Changing a minibinder against a PadR family transcriptional regulator

The starting design was a 77-residue helical minibinder set against a PadR family transcriptional regulator from Bacillaceae, possibly a single domain of that protein. All structures and outcomes described here were computed, with each design judged at its predicted interface, and none was measured.

Target sequence: MNSVIENLLETRKHLIDEIKSLTHEEFNRKPGSDQWSVAEVCHHLVILETRTAMLIQHLVKQPDHKKVEPKPIYLATDRSKKFNAPESAQPSGEPFEVKQMLEMLTDARDGLMKVLESIDNKNVLSEKSAAHPVFGELPLSQWVELIDLHEQRHIEQIKEIKQLVL

Starting binder: SDKALAYKMFKRVFKLEYGDKFDDFVEYLEKKGLDKKELSYDELKEEAKEFFKENYDFDEDELLHVKITFDAAAFFM

The binder's first helix lay along the target loop around P133, and its fourth helix rested against target L48, R51, L55 and H58. Binder F75 and F76 reached into a largely nonpolar area including target F83, H132 and W143. Each candidate was compared with its parent, the best design up to that point.

A to G at position 74, applied to the starting binder, yielded a looser predicted binder. The alanine, in the fourth helix, had rested on target P86, and the candidate could not be placed with confidence. Glycine removes a methyl group and makes a helix more flexible, and either effect may have hurt. The parent was kept.

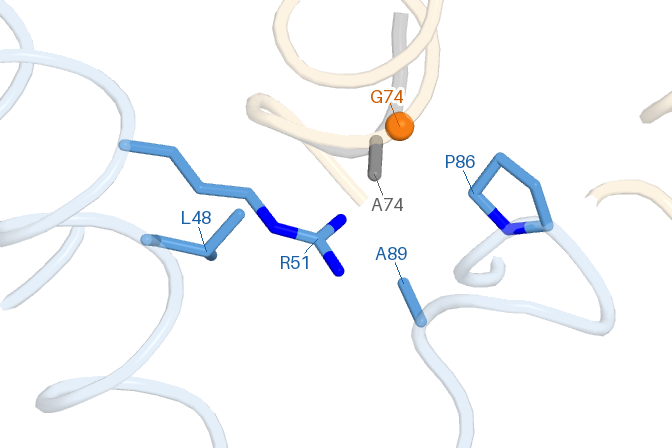
A to G at position 74 near target L48, R51, P86 and A89, with the old side chain gray, the new one orange and target residues blue. Here and below, any dashes link polar atoms that lie close in one sampled model; the discussion ignores those that don't recur across predictions.

With K to G at position 3, the binder was predicted to bind less readily and was set aside. The lysine had only grazed target E87, and the new placement was uncertain. Losing a positive charge near that glutamate, or loosening the start of the first helix, could account for this.

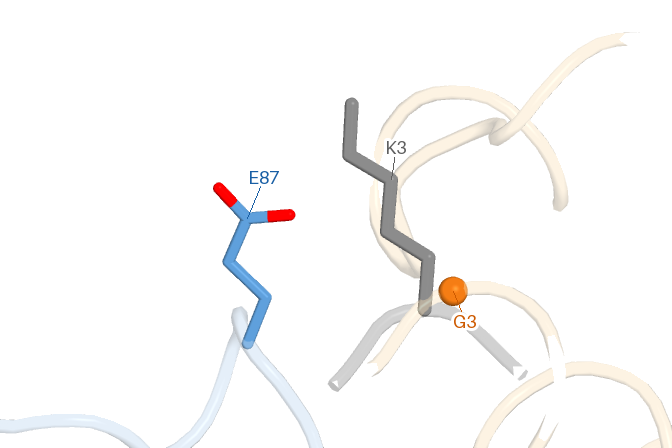
K to G at position 3, beside target E87.

Introduced into the same parent, L to T at position 64 was a setback for predicted binding and was dropped. The leucine's light contact with target H58 explains little, and no reliable arrangement emerged. Threonine branches close to the backbone and may have suited the fourth helix less well.

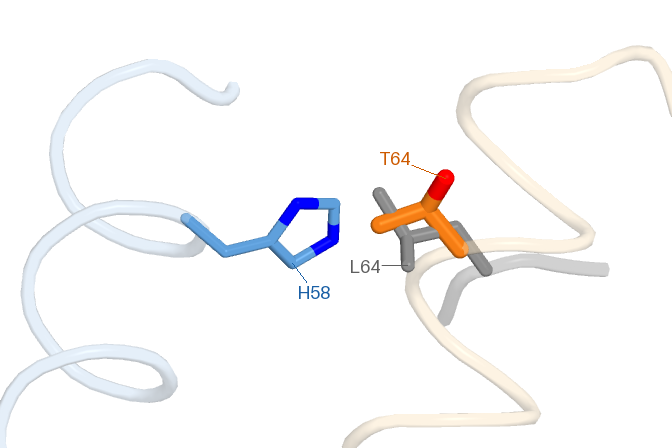
L to T at position 64, beside target H58.

Predicted affinity after F to W at position 76 was greatly improved. The phenylalanine had lain against target F83, P86, H132 and V134. The tryptophan kept H132, reached the target's A76 and L146, and made a hydrogen bond with target R153 involving the backbone. The whole binder shifted: its D71 gained a salt bridge and a backbone hydrogen bond with target R51, while its F75 left target W143 and L146 and met I47. The larger ring probably filled this partly nonpolar site better, although the repositioning may have contributed. This candidate became the parent.

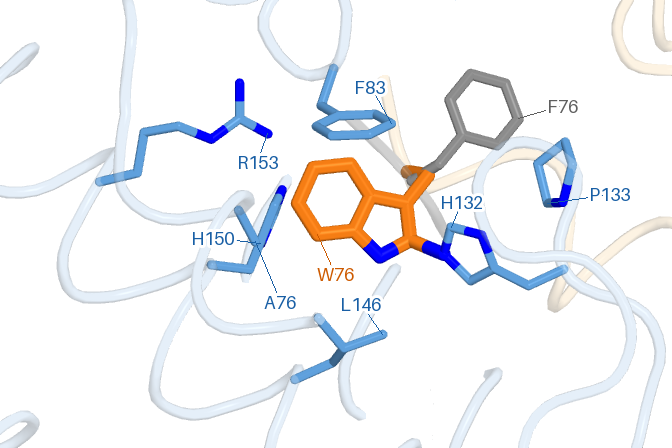
F to W at position 76, among target A76, F83, H132, P133, L146, H150 and R153.

Four changes applied together, V to A at position 13, E to D at 17, A to E at 74 and M to Q at 77, yielded a much looser predicted binder. In the parent, V13 covered target P133, E17 hydrogen-bonded to the backbone of target A131, A74 brushed target R51, and M77 leaned on target E87. Shorter side chains at 13 and 17 may have fallen short of the loop, but the candidate had no dependable placement and no single change could be blamed. It was discarded.

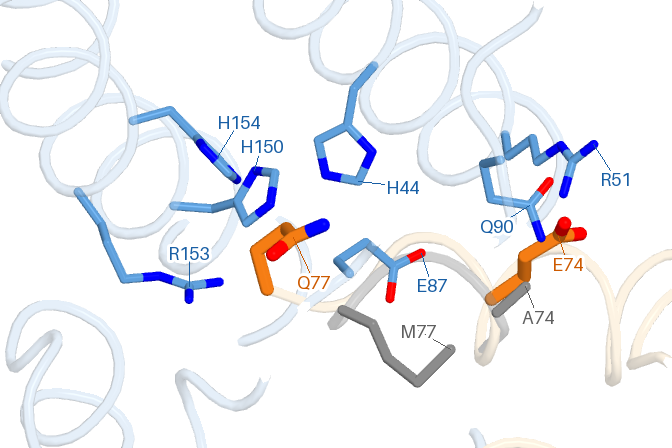
M to Q at 77 and A to E at 74, laid onto the parent's pose near target H44, R51, E87 and H150.

Carrying R to P at position 12, L to R at 16, H to K at 65 and F to V at 75, the binder was predicted to bind far less readily. R12 had hydrogen-bonded to the backbone of target P133 and V134, and L16 had covered target A131 and G136. H65 had bonded to target H58, and F75 had lain against target H44, I47, L48 and R51. The new contacts could not be established. A helix-breaking proline and a charge in place of leucine were both plausible causes, and the parent stayed.

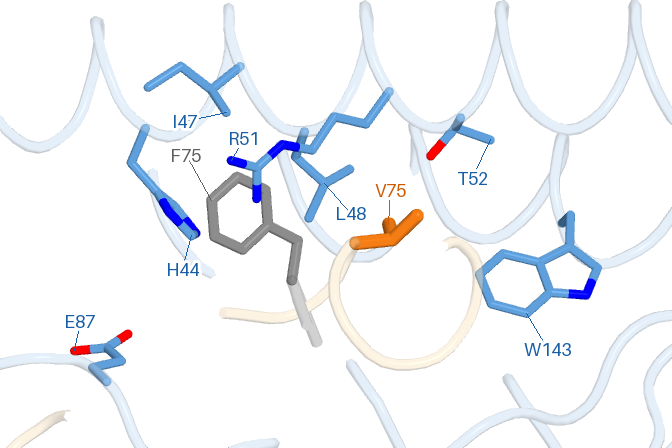
F to V at position 75, near target H44, I47, L48 and R51.

Introduced together, V to Q at position 13, I to W at 68, D to Y at 71 and M to K at 77 were a large setback for predicted binding. They replaced the binder's contacts with target P133, with L55 and H58, with R51, and with E87, respectively. Bulky rings may have crowded the target helix, and tyrosine cannot form the aspartate's salt bridge. With no trustworthy model of the complex, the causes remained unresolved, and the set was rejected.

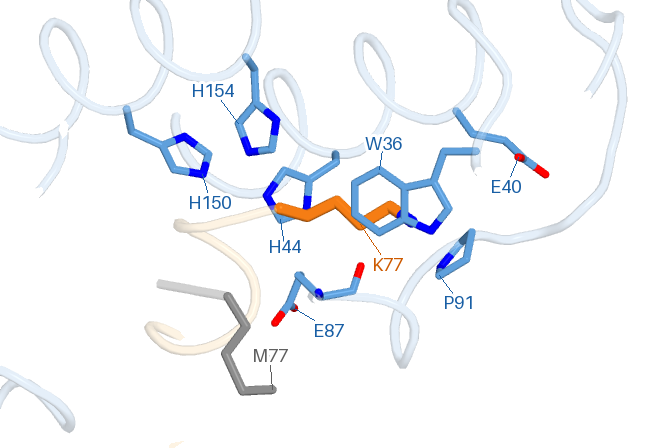
M to K at position 77, laid onto the parent's pose near target E40, H44, E87 and H150.

Predicted affinity after R to E at position 12, H to D at 65, I to V at 68 and A to P at 74 was sharply reduced, and none was retained. Where this candidate would sit was unclear. Glutamate cannot donate the hydrogen bonds that binder R12 gave the target loop, the changes at 65 and 68 altered the contacts around target L55 and H58, and proline could have distorted the fourth helix near target R51. Any of these might have mattered.

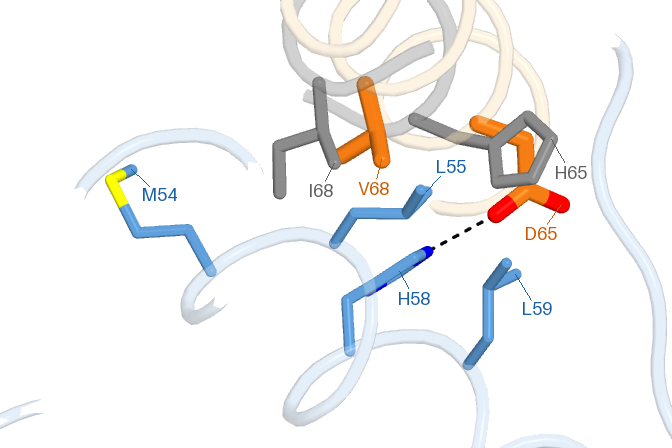
I to V at 68 and H to D at 65, near target M54, L55, H58 and L59.

M to I at position 77, applied alone, yielded a tighter predicted binder and the next parent. This terminal residue had leaned on target E87 as methionine, whereas isoleucine lightly touched target A85 and P86. A compact nonpolar group may suit those neighbors, though such light contacts do not fully explain the gain.

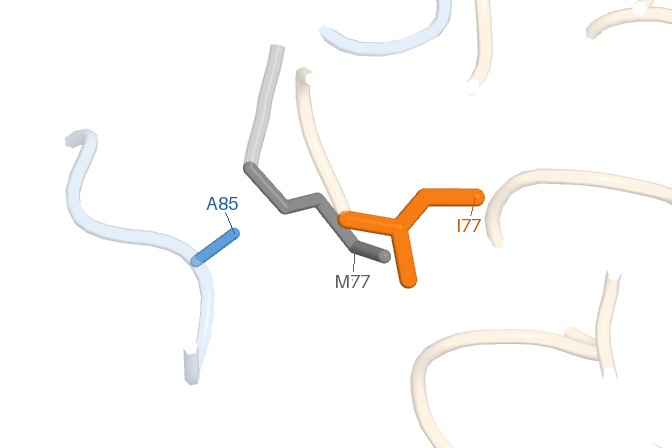
M to I at position 77 beside target A85, with the old binder laid onto the new pose.

With D to I at position 2, E to H at 17, F to L at 75 and W to S at 76, the binder was predicted to bind far less readily and could not be positioned reliably. D2 had skimmed target P86, E17 had bonded to target A131 and K66, and F75 had covered the patch around target L48. Serine could hardly replace the tryptophan against target H132, L146 and H150, making it a likely but unproven culprit. The parent was kept.

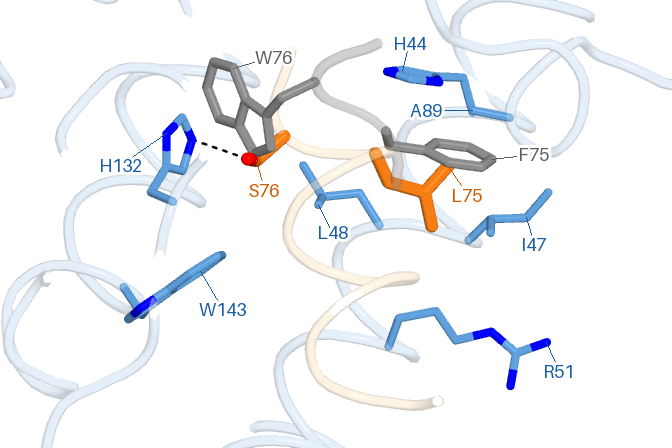
W to S at 76 and F to L at 75, near target H44, L48, R51, H132 and W143.

Introduced alone, A to I at position 73 was a large setback for predicted binding and was dropped. The alanine sat against target P133, and the candidate had no convincing fit. There was probably too little room between the fourth helix and that loop for a branched side chain.

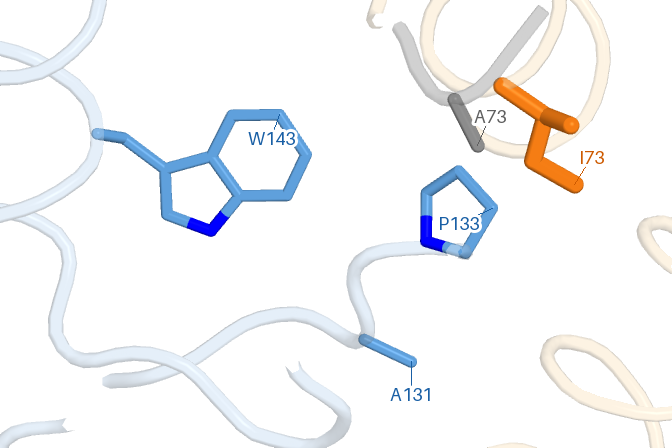
A to I at position 73, near target A131, P133 and W143.

Predicted affinity after D to E at position 71 was reduced, so aspartate stayed. Both residues lay against target R51 and made a backbone hydrogen bond with it, so the contacts do not explain the loss. The longer, more flexible glutamate may have positioned the same charge less well.

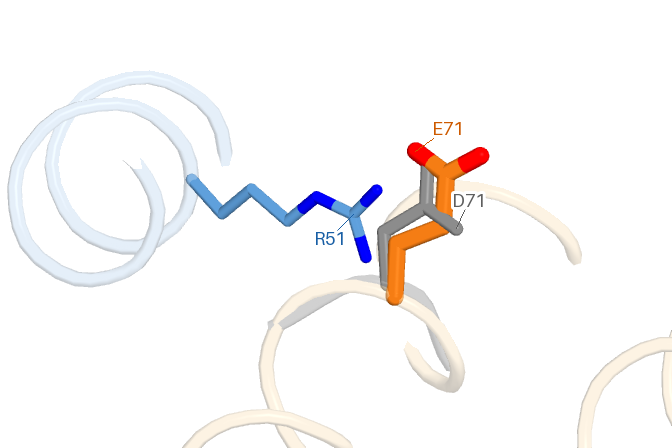
D to E at position 71, beside target R51.

T to I at position 69, applied to this parent, yielded a tighter predicted binder and was carried forward. Threonine had just reached target L55, and isoleucine kept that light touch while also brushing target A130. Exchanging a hydroxyl for more hydrocarbon plausibly suited these nonpolar neighbors.

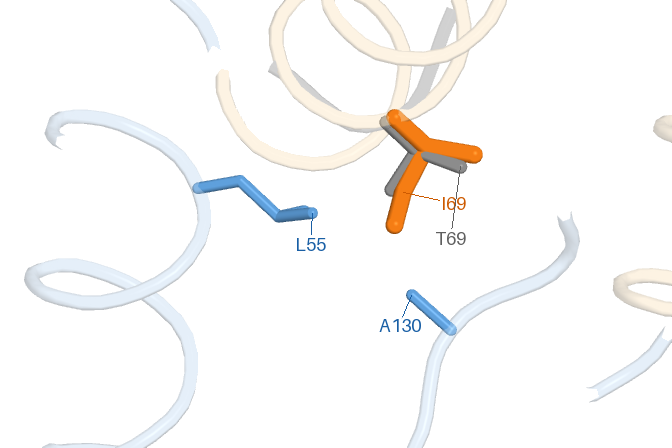
T to I at position 69, near target L55 and A130.

With D to N at position 71, the binder was predicted to bind far less readily and was discarded. In this parent, the aspartate made both a salt bridge and a backbone hydrogen bond with target R51. The similarly sized but neutral asparagine left the complex poorly defined. Together with the glutamate result, this suggested that both charge and short reach mattered.

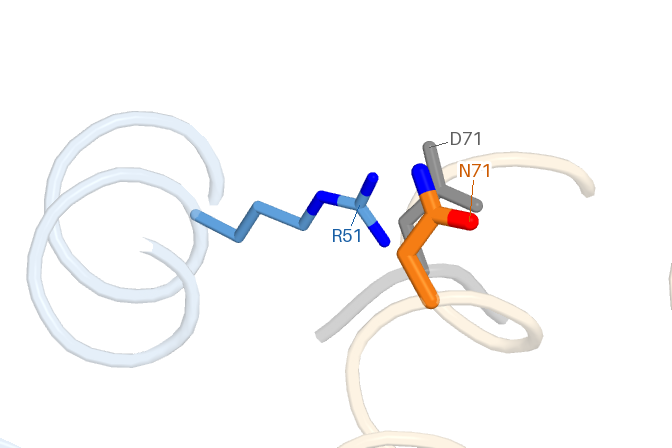
D to N at position 71, beside target R51.

Introduced together, S to Y at position 40, I to S at 68, A to Y at 72 and I to E at 77 were a large setback for predicted binding. S40 had grazed target E87, I68 had covered target L55 and H58, A72 had nestled against target L55 and W143, and I77 had met target N84 and A85. Crowding at 72 or lost nonpolar contact at 68 and 77 could have been responsible, but no credible arrangement emerged. The parent stayed.

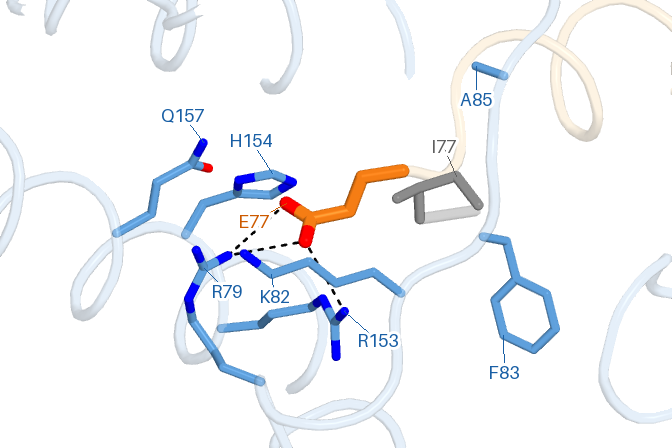
I to E at position 77, near target K82, F83, A85 and R153.

Predicted affinity after Y to W at position 41, F to L at 52, D to E at 61 and F to A at 75 was improved, and all were kept. Position 41 lost its contact with target S88, while 52 and 61 had no persistent target contact before or after. F75 had touched target H44, I47, L48, R51 and A89, but alanine retained only L48, and binder D71 lost its salt bridge. These losses do not explain the gain, and no one change can be credited. The result did show that a large ring at 75 was dispensable in this setting.

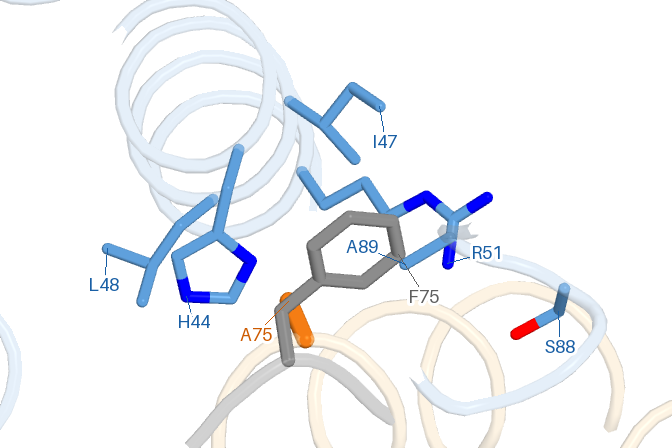
F to A at position 75, near target H44, I47, L48, R51, S88 and A89.

That candidate was the best overall, with a confidently modelled interface and far better predicted binding than the start. It carried W41, L52, E61, I69, A75, W76 and I77.

Final binder: SDKALAYKMFKRVFKLEYGDKFDDFVEYLEKKGLDKKELSWDELKEEAKEFLKENYDFDEEELLHVKIIFDAAAAWI

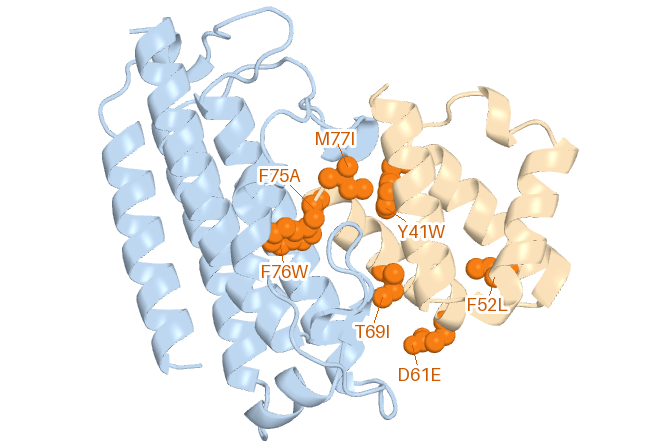
The final complex, with the target pale blue, the binder pale orange and side chains that differ from the start as orange spheres.

For this target, the predictions favor an interface built around the binder's fourth helix, with tryptophan at 76 against target L48, H132, P133, W143, L146 and H150. They favor isoleucine at 69 and 77, small alanine at 73, and aspartate at 71 beside target R51, although its salt bridge was not always present. Binder H65, I68 and A72 covered the area around target L55 and H58, while binder M9, R12, V13, L16 and E17 held the P133 loop through nonpolar contacts and hydrogen bonds to its backbone. Those residues were changed only in groups, if at all, so their individual needs remain uncertain. The predictions argue against glycine at 3 or 74, threonine at 64, isoleucine at 73, a longer or neutral replacement at 71, and changing several of the established contacts at once.